Researcher: The target is a PDZ domain-containing protein from Bacillariaceae.

Target sequence: MPASVVDNIERPEVEGKTIMDPMPGEKYVEYSKDGADGDRKSKVDSGLDIERKPGHGNRIYLAKVQHPAPAHNLAVGDRLVALNDKKIEDYPNLDAIRDEFATKNVVRMVVDPTMLR

Starting minibinder sequence: SAMEAEFEEFSTEDLREKARRLGEVIAEHRREFRRRVGELGEADIRKARTYDRYYTRQLNILRRIIARKRAAAA

The two are predicted to dock like this:
Amino acid sequence: MPASVVDNIERPEVEGKTIMDPMPGEKYVEYSKDGADGDRKSKVDSGLDIERKPGHGNRIYLAKVQHPAPAHNLAVGDRLVALNDKKIEDYPNLDAIRDEFATKNVVRMVVDPTMLR
Amino acid sequence: SAMEAEFEEFSTEDLREKARRLGEVIAEHRREFRRRVGELGEADIRKARTYDRYYTRQLNILRRIIARKRAAAA
Repeated sequence: MPASVVDNIERPEVEGKTIMDPMPGEKYVEYSKDGADGDRKSKVDSGLDIERKPGHGNRIYLAKVQHPAPAHNLAVGDRLVALNDKKIEDYPNLDAIRDEFATKNVVRMVVDPTMLR
Repeated sequence: SAMEAEFEEFSTEDLREKARRLGEVIAEHRREFRRRVGELGEADIRKARTYDRYYTRQLNILRRIIARKRAAAA
């Protein structure tokens, strides 16, 4: 009956948890890019960039971690699990994720640092 | 499986590092479970088992691939 399969690596859905609640081994990271809250008309560098890697399916990894992103909590190679209350796979493409990084003053994410770098 | 296919592309060294990190996650999860067991209801125990099963299956897949790659290199 279960649609989920196989241990294919997808995070299990757990009653009472949201996508922003990290599983054991995952990290919740939150930071502000400085400045006023709310939307900005000019984009401000989040310090982050992302990539997909050949052979890694649709997994998305941090490709750049620089100020103002907290380098103590994030590293190149961490896999994005969720961003600003959405599963990373619910963003339509990489540019949508980059836009979210650029336009939101507060960046909230769950990452999995145990994936291969 | 898709996970196995993706892991096959990684070097044995990278796979060993992933397995090591995952083993640490599992060990810490189990320690925390033991520490909290008297506070957990049946639903929470079920959730803890779900996480353990997920990660353990992943680790088993990694170990199998590592062993196969080492045998092939011999």

All structures and binding effects discussed here are predicted by computation rather than measured in a laboratory.

What does E6->T do in the binder's first helix?

Modeller: It is predicted to be very harmful. Binder E6 lies against target H56 and forms a salt bridge with target R59, whereas the threonine design has no reliable bound arrangement. Threonine is short, uncharged and less suited to a helix, so losing the charge pair is one plausible cause.

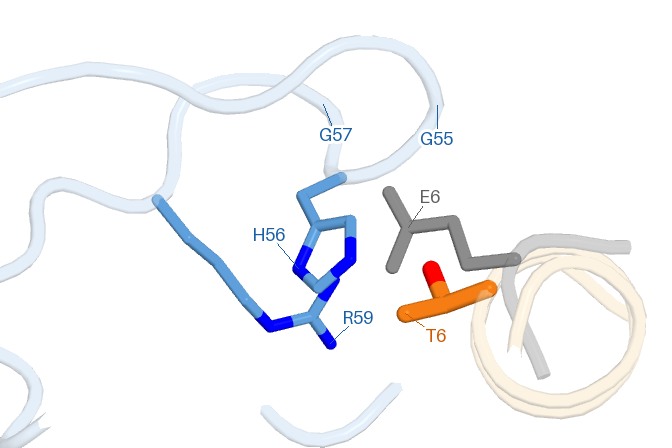
E6->T near target H56, G57 and R59, with the old side chain in gray, the new one in orange and target residues in blue. Each close-up shows one of several predicted models, with close polar atoms joined by dashes; the text counts only contacts that most of the models share.

Researcher: What about T12->D, at the start of the second helix?

Modeller: That is predicted to improve binding, and it becomes the best design so far. Neither side chain touches the target consistently. Nearby, binder F10 gains contact with target R59 and binder D14 now packs against and hydrogen-bonds to target H56, while binder K18 loses its hydrogen bond to target T114. Aspartate often suits the beginning of a helix, so it may help indirectly by positioning its neighbours.

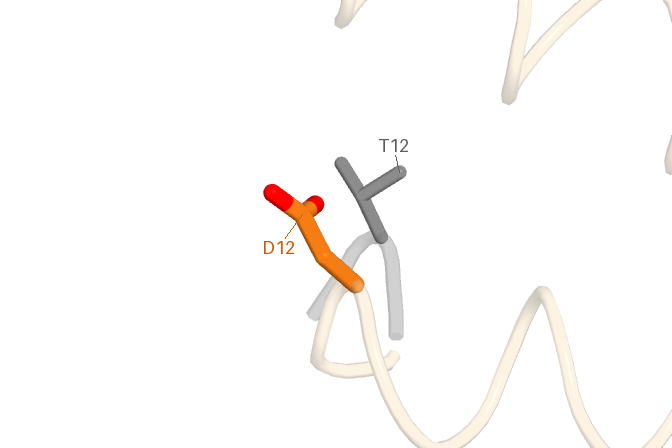
T12->D on the binder, with no target residue close enough to be drawn.

Researcher: With D12 in place, how does E6->Q fare?

Modeller: It ranks lower than the best design so far. Glutamine still reaches target R59 and hydrogen-bonds to it and to target N8, but it cannot form a salt bridge. Even a new salt bridge between binder K18 and target D112 does not make up the difference. Since glutamine keeps glutamate's length, the negative charge itself seems to matter.

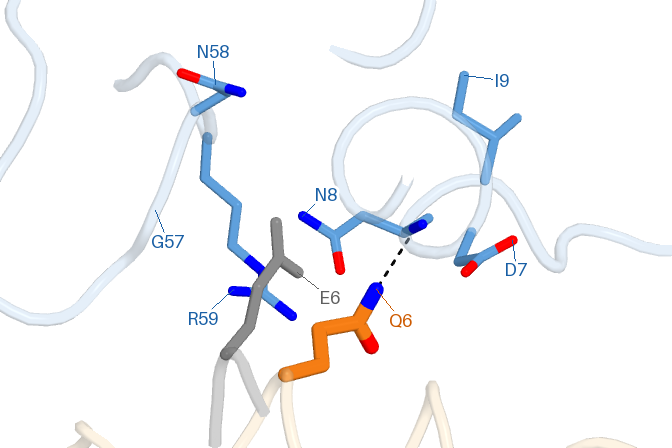
E6->Q with target N8, G57, N58 and R59.

Researcher: And Y51->K, in the third helix?

Modeller: The modelled interaction gets much weaker. Binder Y51 rests on a largely nonpolar patch made of target P12, V14, M23 and P24, and with lysine the binder cannot be placed with confidence. A flexible, positively charged chain is probably a poor substitute for a broad ring there, especially with target K17 nearby.

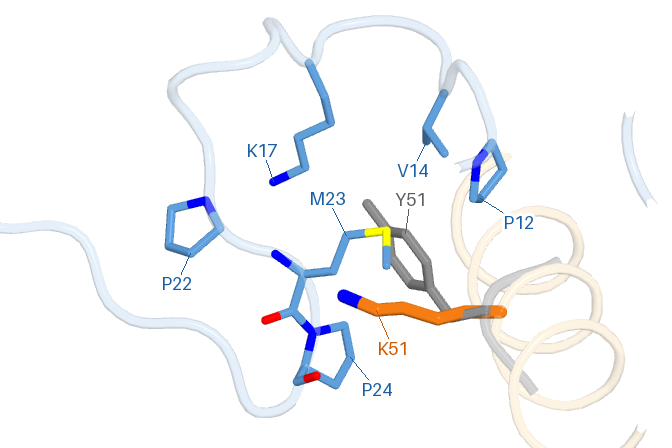
Y51->K with target P12, V14, K17, M23 and P24.

Researcher: Suppose V25->T in the second helix is paired with Y51->F.

Modeller: Together they are predicted to diminish binding sharply, and no dependable complex emerges. Threonine puts a polar group where binder V25 meets target P24 and G25, while phenylalanine keeps the ring at 51 but removes its hydroxyl. Both look conservative, and either or both could be responsible.

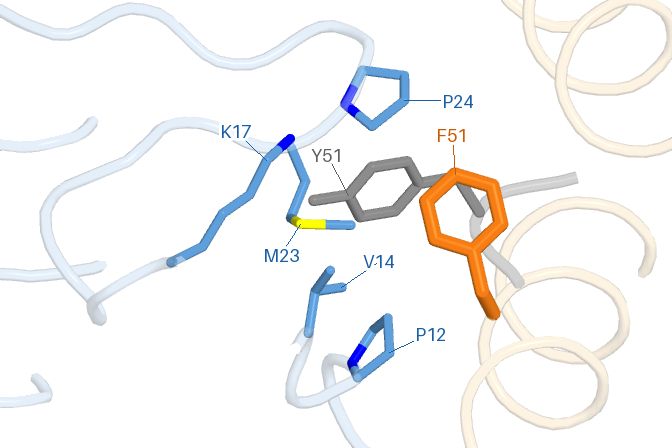
Y51->F with target P12, V14, K17, M23 and P24.

Researcher: How about R21->F in the second helix with Y51->L?

Modeller: This design ranks far lower. Binder residue 21 moves from target T114 to target P24 and G25, and leucine at 51 only grazes target P12 and M23. The whole binder shifts, with its F10 losing target H56 and R59. Leucine may be too small to cover the tyrosine's patch, but the new phenylalanine could also be pulling the binder out of place.

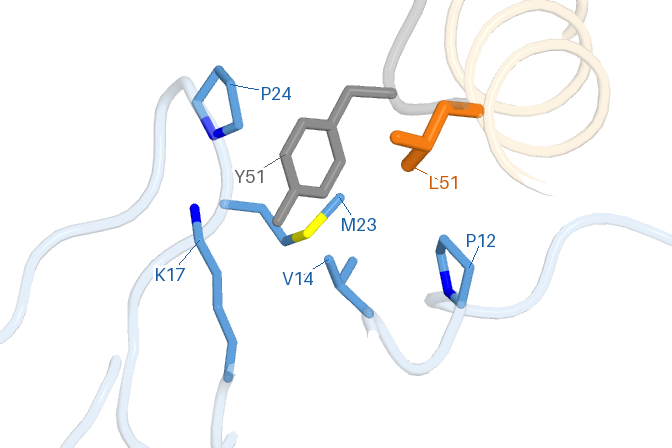
Y51->L with target P12, V14, K17, M23 and P24.

Researcher: What happens with K47->F and Y55->L, both in the third helix?

Modeller: The pair is predicted to impair binding severely. Binder K47 contacts target V14 and E15 and hydrogen-bonds to the E15 backbone; phenylalanine keeps V14 but trades E15 for target K17. Leucine at 55 still touches target P24, but loses target M23 and the tyrosine's hydrogen bond to the P24 backbone. Each edit removes a polar link, so the blame cannot be assigned to one.

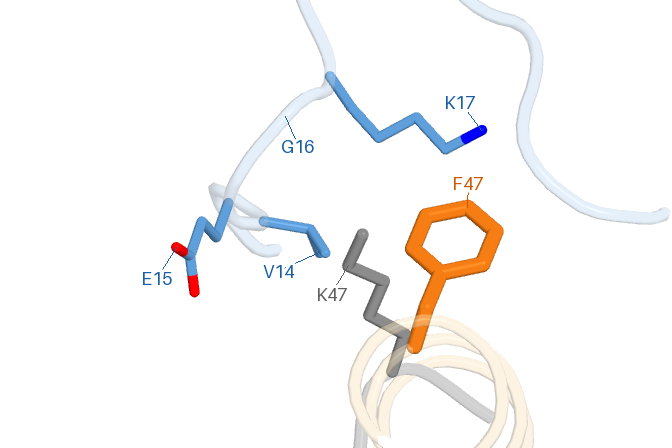
K47->F with target V14, E15, G16 and K17.

Researcher: What does K18->I do in the second helix?

Modeller: It is predicted to be harmful. Binder K18 lies against target M115, with its positive charge close to that of target R59. Isoleucine keeps the M115 contact and removes the like charge, but binder D14 stops packing against target H56 and binder K47 against target E15. Relieving the repulsion does not seem to be enough by itself.

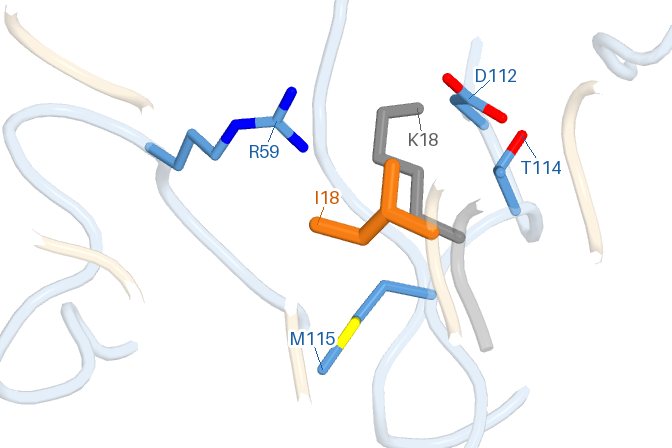
K18->I with target R59, D112, T114 and M115.

Researcher: And E6->N, back in the first helix?

Modeller: Predicted binding is greatly diminished. In place of a complex with a salt bridge to target R59, there is no trustworthy placement of the binder. Asparagine lacks the charge, as glutamine does, and is also shorter, which may explain why it does worse.

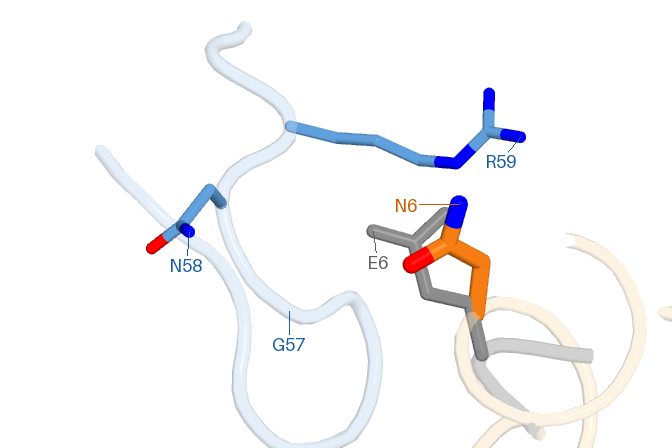
E6->N with target G57, N58 and R59.

Researcher: What if E6->Y is combined with T50->W in the third helix?

Modeller: The modelled interaction becomes far weaker, and the binder's position is left uncertain. Tyrosine removes the charge that pairs with target R59, and tryptophan adds considerable bulk where binder T50 meets target P12. The result fits the other edits at 6, so it says little about tryptophan alone.

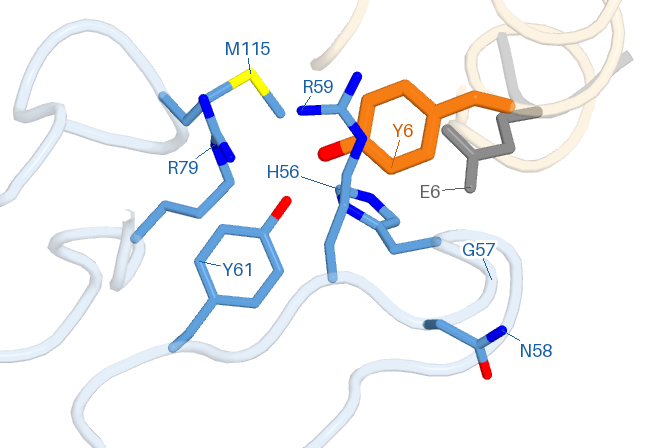
E6->Y with target H56, G57, R59, Y61 and M115.

Researcher: How does R57->Y in the third helix compare?

Modeller: It is predicted to be harmless, with no real gain, so R57 stays. The arginine only brushes target I9, and the tyrosine finds no lasting partner. Binder F10 and K18 lose contact with target M115 without a noticeable cost. Position 57 appears to contribute little to the interface.

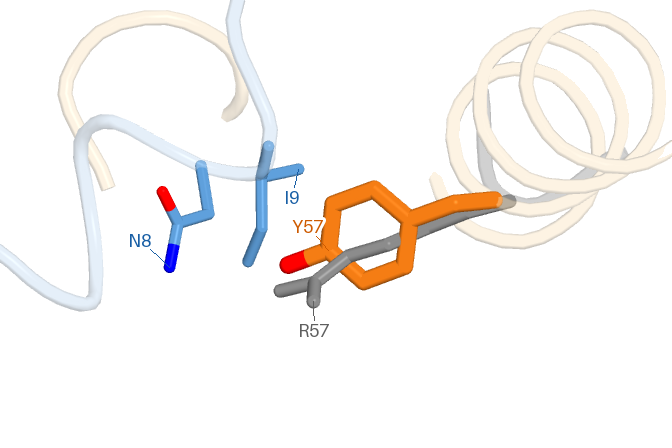
R57->Y with target N8 and I9.

Researcher: What about K18->Y together with K47->A?

Modeller: They are predicted to boost binding greatly, making this the best design so far. Tyrosine at 18 lies against target T114 as well as M115 and removes the positive charge near target R59. Binder D14 also gains contact with M115. Alanine at 47 gives up target E15 and scarcely reaches target V14, while binder M3 loses target I9 and binder V25 loses target P24.

A broad ring may cover this surface better than lysine or isoleucine, and alanine, which favours helices, may also help. Neither edit appears alone, so the credit belongs to the pair.

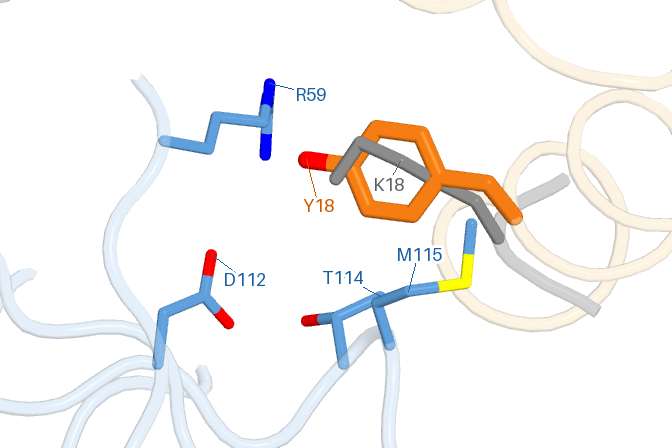
K18->Y with target R59, D112, T114 and M115.

Researcher: Building on D12, Y18 and A47, what do S1->D at the binder's tip and Y54->K in the third helix do?

Modeller: That design ranks much lower, and no convincing complex is predicted. Binder S1 touches target N8, while binder Y54 spreads across target I9, E10, R11, P12 and M23. Losing that extensive ring packing seems the likelier cause, though the added negative charge at the tip may contribute.

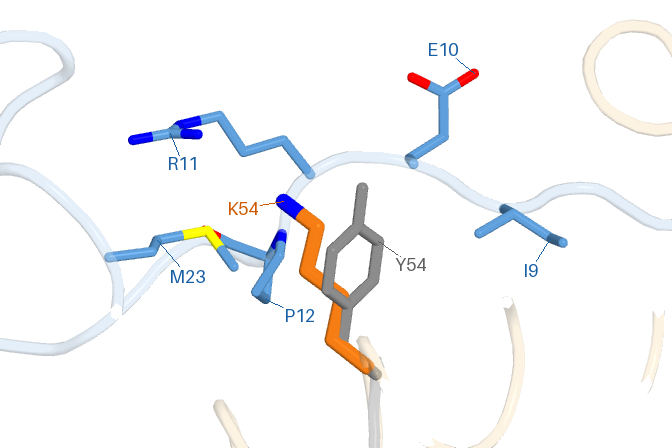
Y54->K with target I9, E10, R11, P12 and M23.

Researcher: And V25->Y by itself?

Modeller: It is predicted to be strongly harmful. Tyrosine touches target G25 just as valine does, and binder M3 even regains target I9, so the contacts do not explain the drop. A large ring may simply fit poorly so close to the target's backbone.

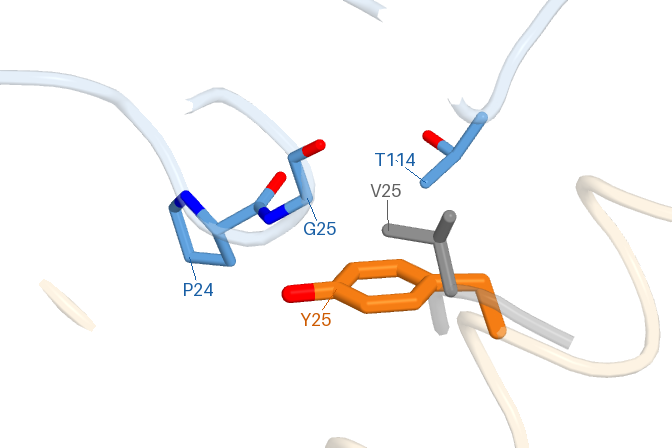
V25->Y with target P24, G25 and T114.

Researcher: How does A47->M fare alongside Y55->L?

Modeller: The combination is predicted to impair binding substantially. Methionine reaches target V14 and K17, making more contact than alanine. Leucine at 55, however, loses target M23 and the hydrogen bond to the backbone of target P24, which it now hardly touches. Both designs with Y55->L do badly, which points to the tyrosine, but both also put a large nonpolar residue at 47.

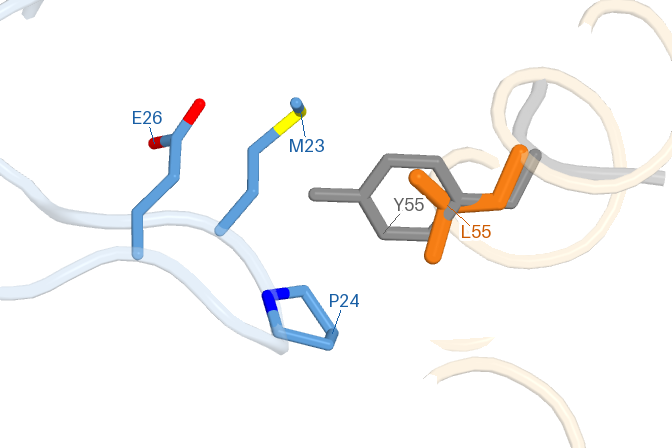
Y55->L with target M23, P24 and E26.

Researcher: What about I61->V, further along the third helix?

Modeller: It ranks about level with the best design so far, and I61 is kept. Isoleucine touches target D7, while the smaller valine touches target I9 instead. This edge of the interface seems to accept either branched side chain.

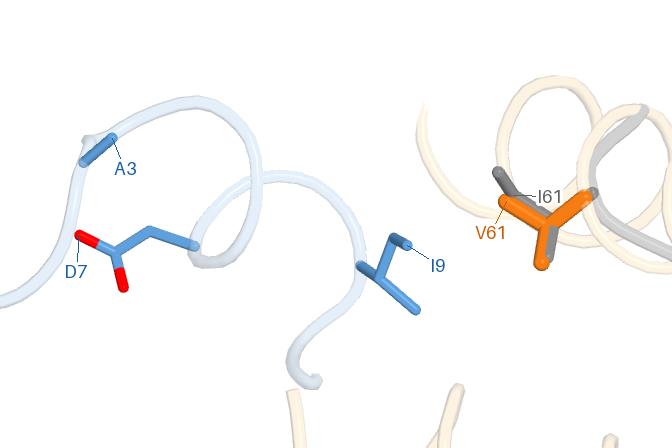
I61->V with target A3, D7 and I9.

Researcher: What does Y51->E do?

Modeller: The modelled interaction gets weaker. Glutamate keeps the tyrosine's contacts with target V14, M23 and P24 and adds a salt bridge to target K17, while binder Y54 loses target E10. The charge pair may be why glutamate is less damaging than lysine, but it apparently cannot replace a ring on this nonpolar surface.

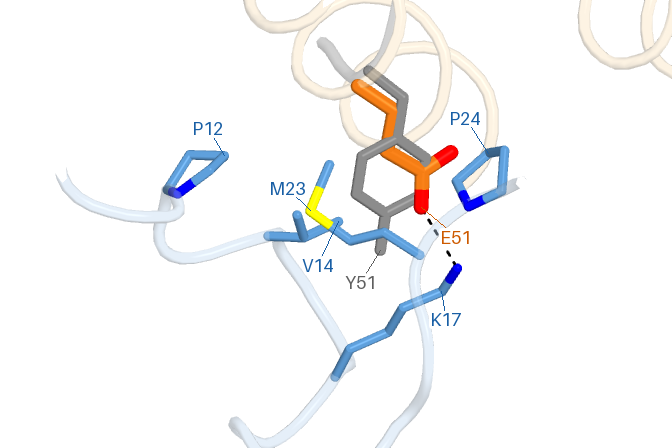
Y51->E with target P12, V14, K17, M23 and P24.

Researcher: And R64->Y, toward the end of the third helix?

Modeller: Predicted binding is essentially unchanged, so the edit is not carried forward. The arginine makes only glancing contact with target D7, and the tyrosine lies against target M1. Binder M3 also picks up target I9. Extra contact with the target's probably flexible terminus seems to be worth little.

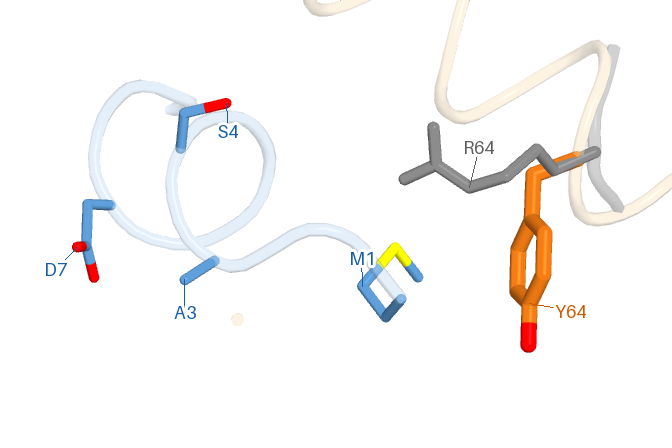
R64->Y with target M1, A3, S4 and D7.

Researcher: What happens with E4->S in the first helix and Y51->D?

Modeller: This ranks far lower, with no well-defined bound position. Serine removes a negative charge near target D7, which would be expected to help. Aspartate, though, puts a short, charged side chain where the ring covers target V14, M23 and P24. The other edits at 51 make it the stronger suspect, although serine's own effect is unknown.

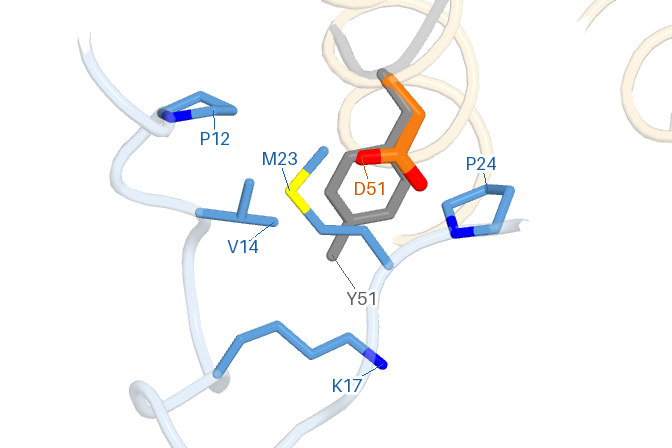
Y51->D with target P12, V14, K17, M23 and P24.

Researcher: Which design is best overall?

Modeller: The one carrying T12->D, K18->Y and K47->A. It ranks far higher than the starting design, and its interface is predicted with confidence.

Its sequence is: SAMEAEFEEFSDEDLREYARRLGEVIAEHRREFRRRVGELGEADIRAARTYDRYYTRQLNILRRIIARKRAAAA

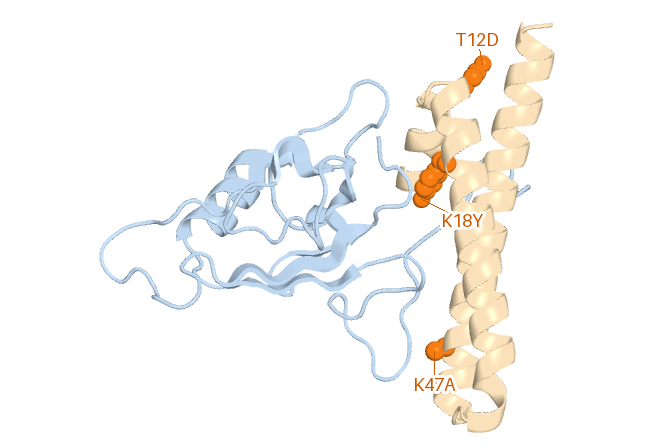
The whole final complex, with the target in pale blue, the binder in pale orange and side chains that differ from the start as orange spheres.

Researcher: So what does this target want from a binder?

Modeller: The predictions favor tyrosines at binder positions 51, 54 and 55, covering the loop surface around target P12, V14, M23 and P24, with Y55 hydrogen-bonding to the P24 backbone. The evidence is firmest for Y51, since 54 and 55 change only in paired edits. They also favor glutamate at binder position 6, apparently for the charge and reach needed to pair with target R59. Close by, binder F10 packs against target H56, R59 and M115, and binder D14 hydrogen-bonds to H56, an arrangement that aspartate at binder position 12 may support.

Tyrosine at binder position 18, over target T114 and M115, is favored in combination with a small alanine at 47, and compact valine is preferred at 25, against target G25. Binder positions 57, 61 and 64 tolerate their edits but gain nothing. The predictions argue against neutralizing binder E6, replacing the third helix's tyrosines with charged or smaller side chains, adding bulk at 25, or assuming that a new contact will make up for the one it replaces.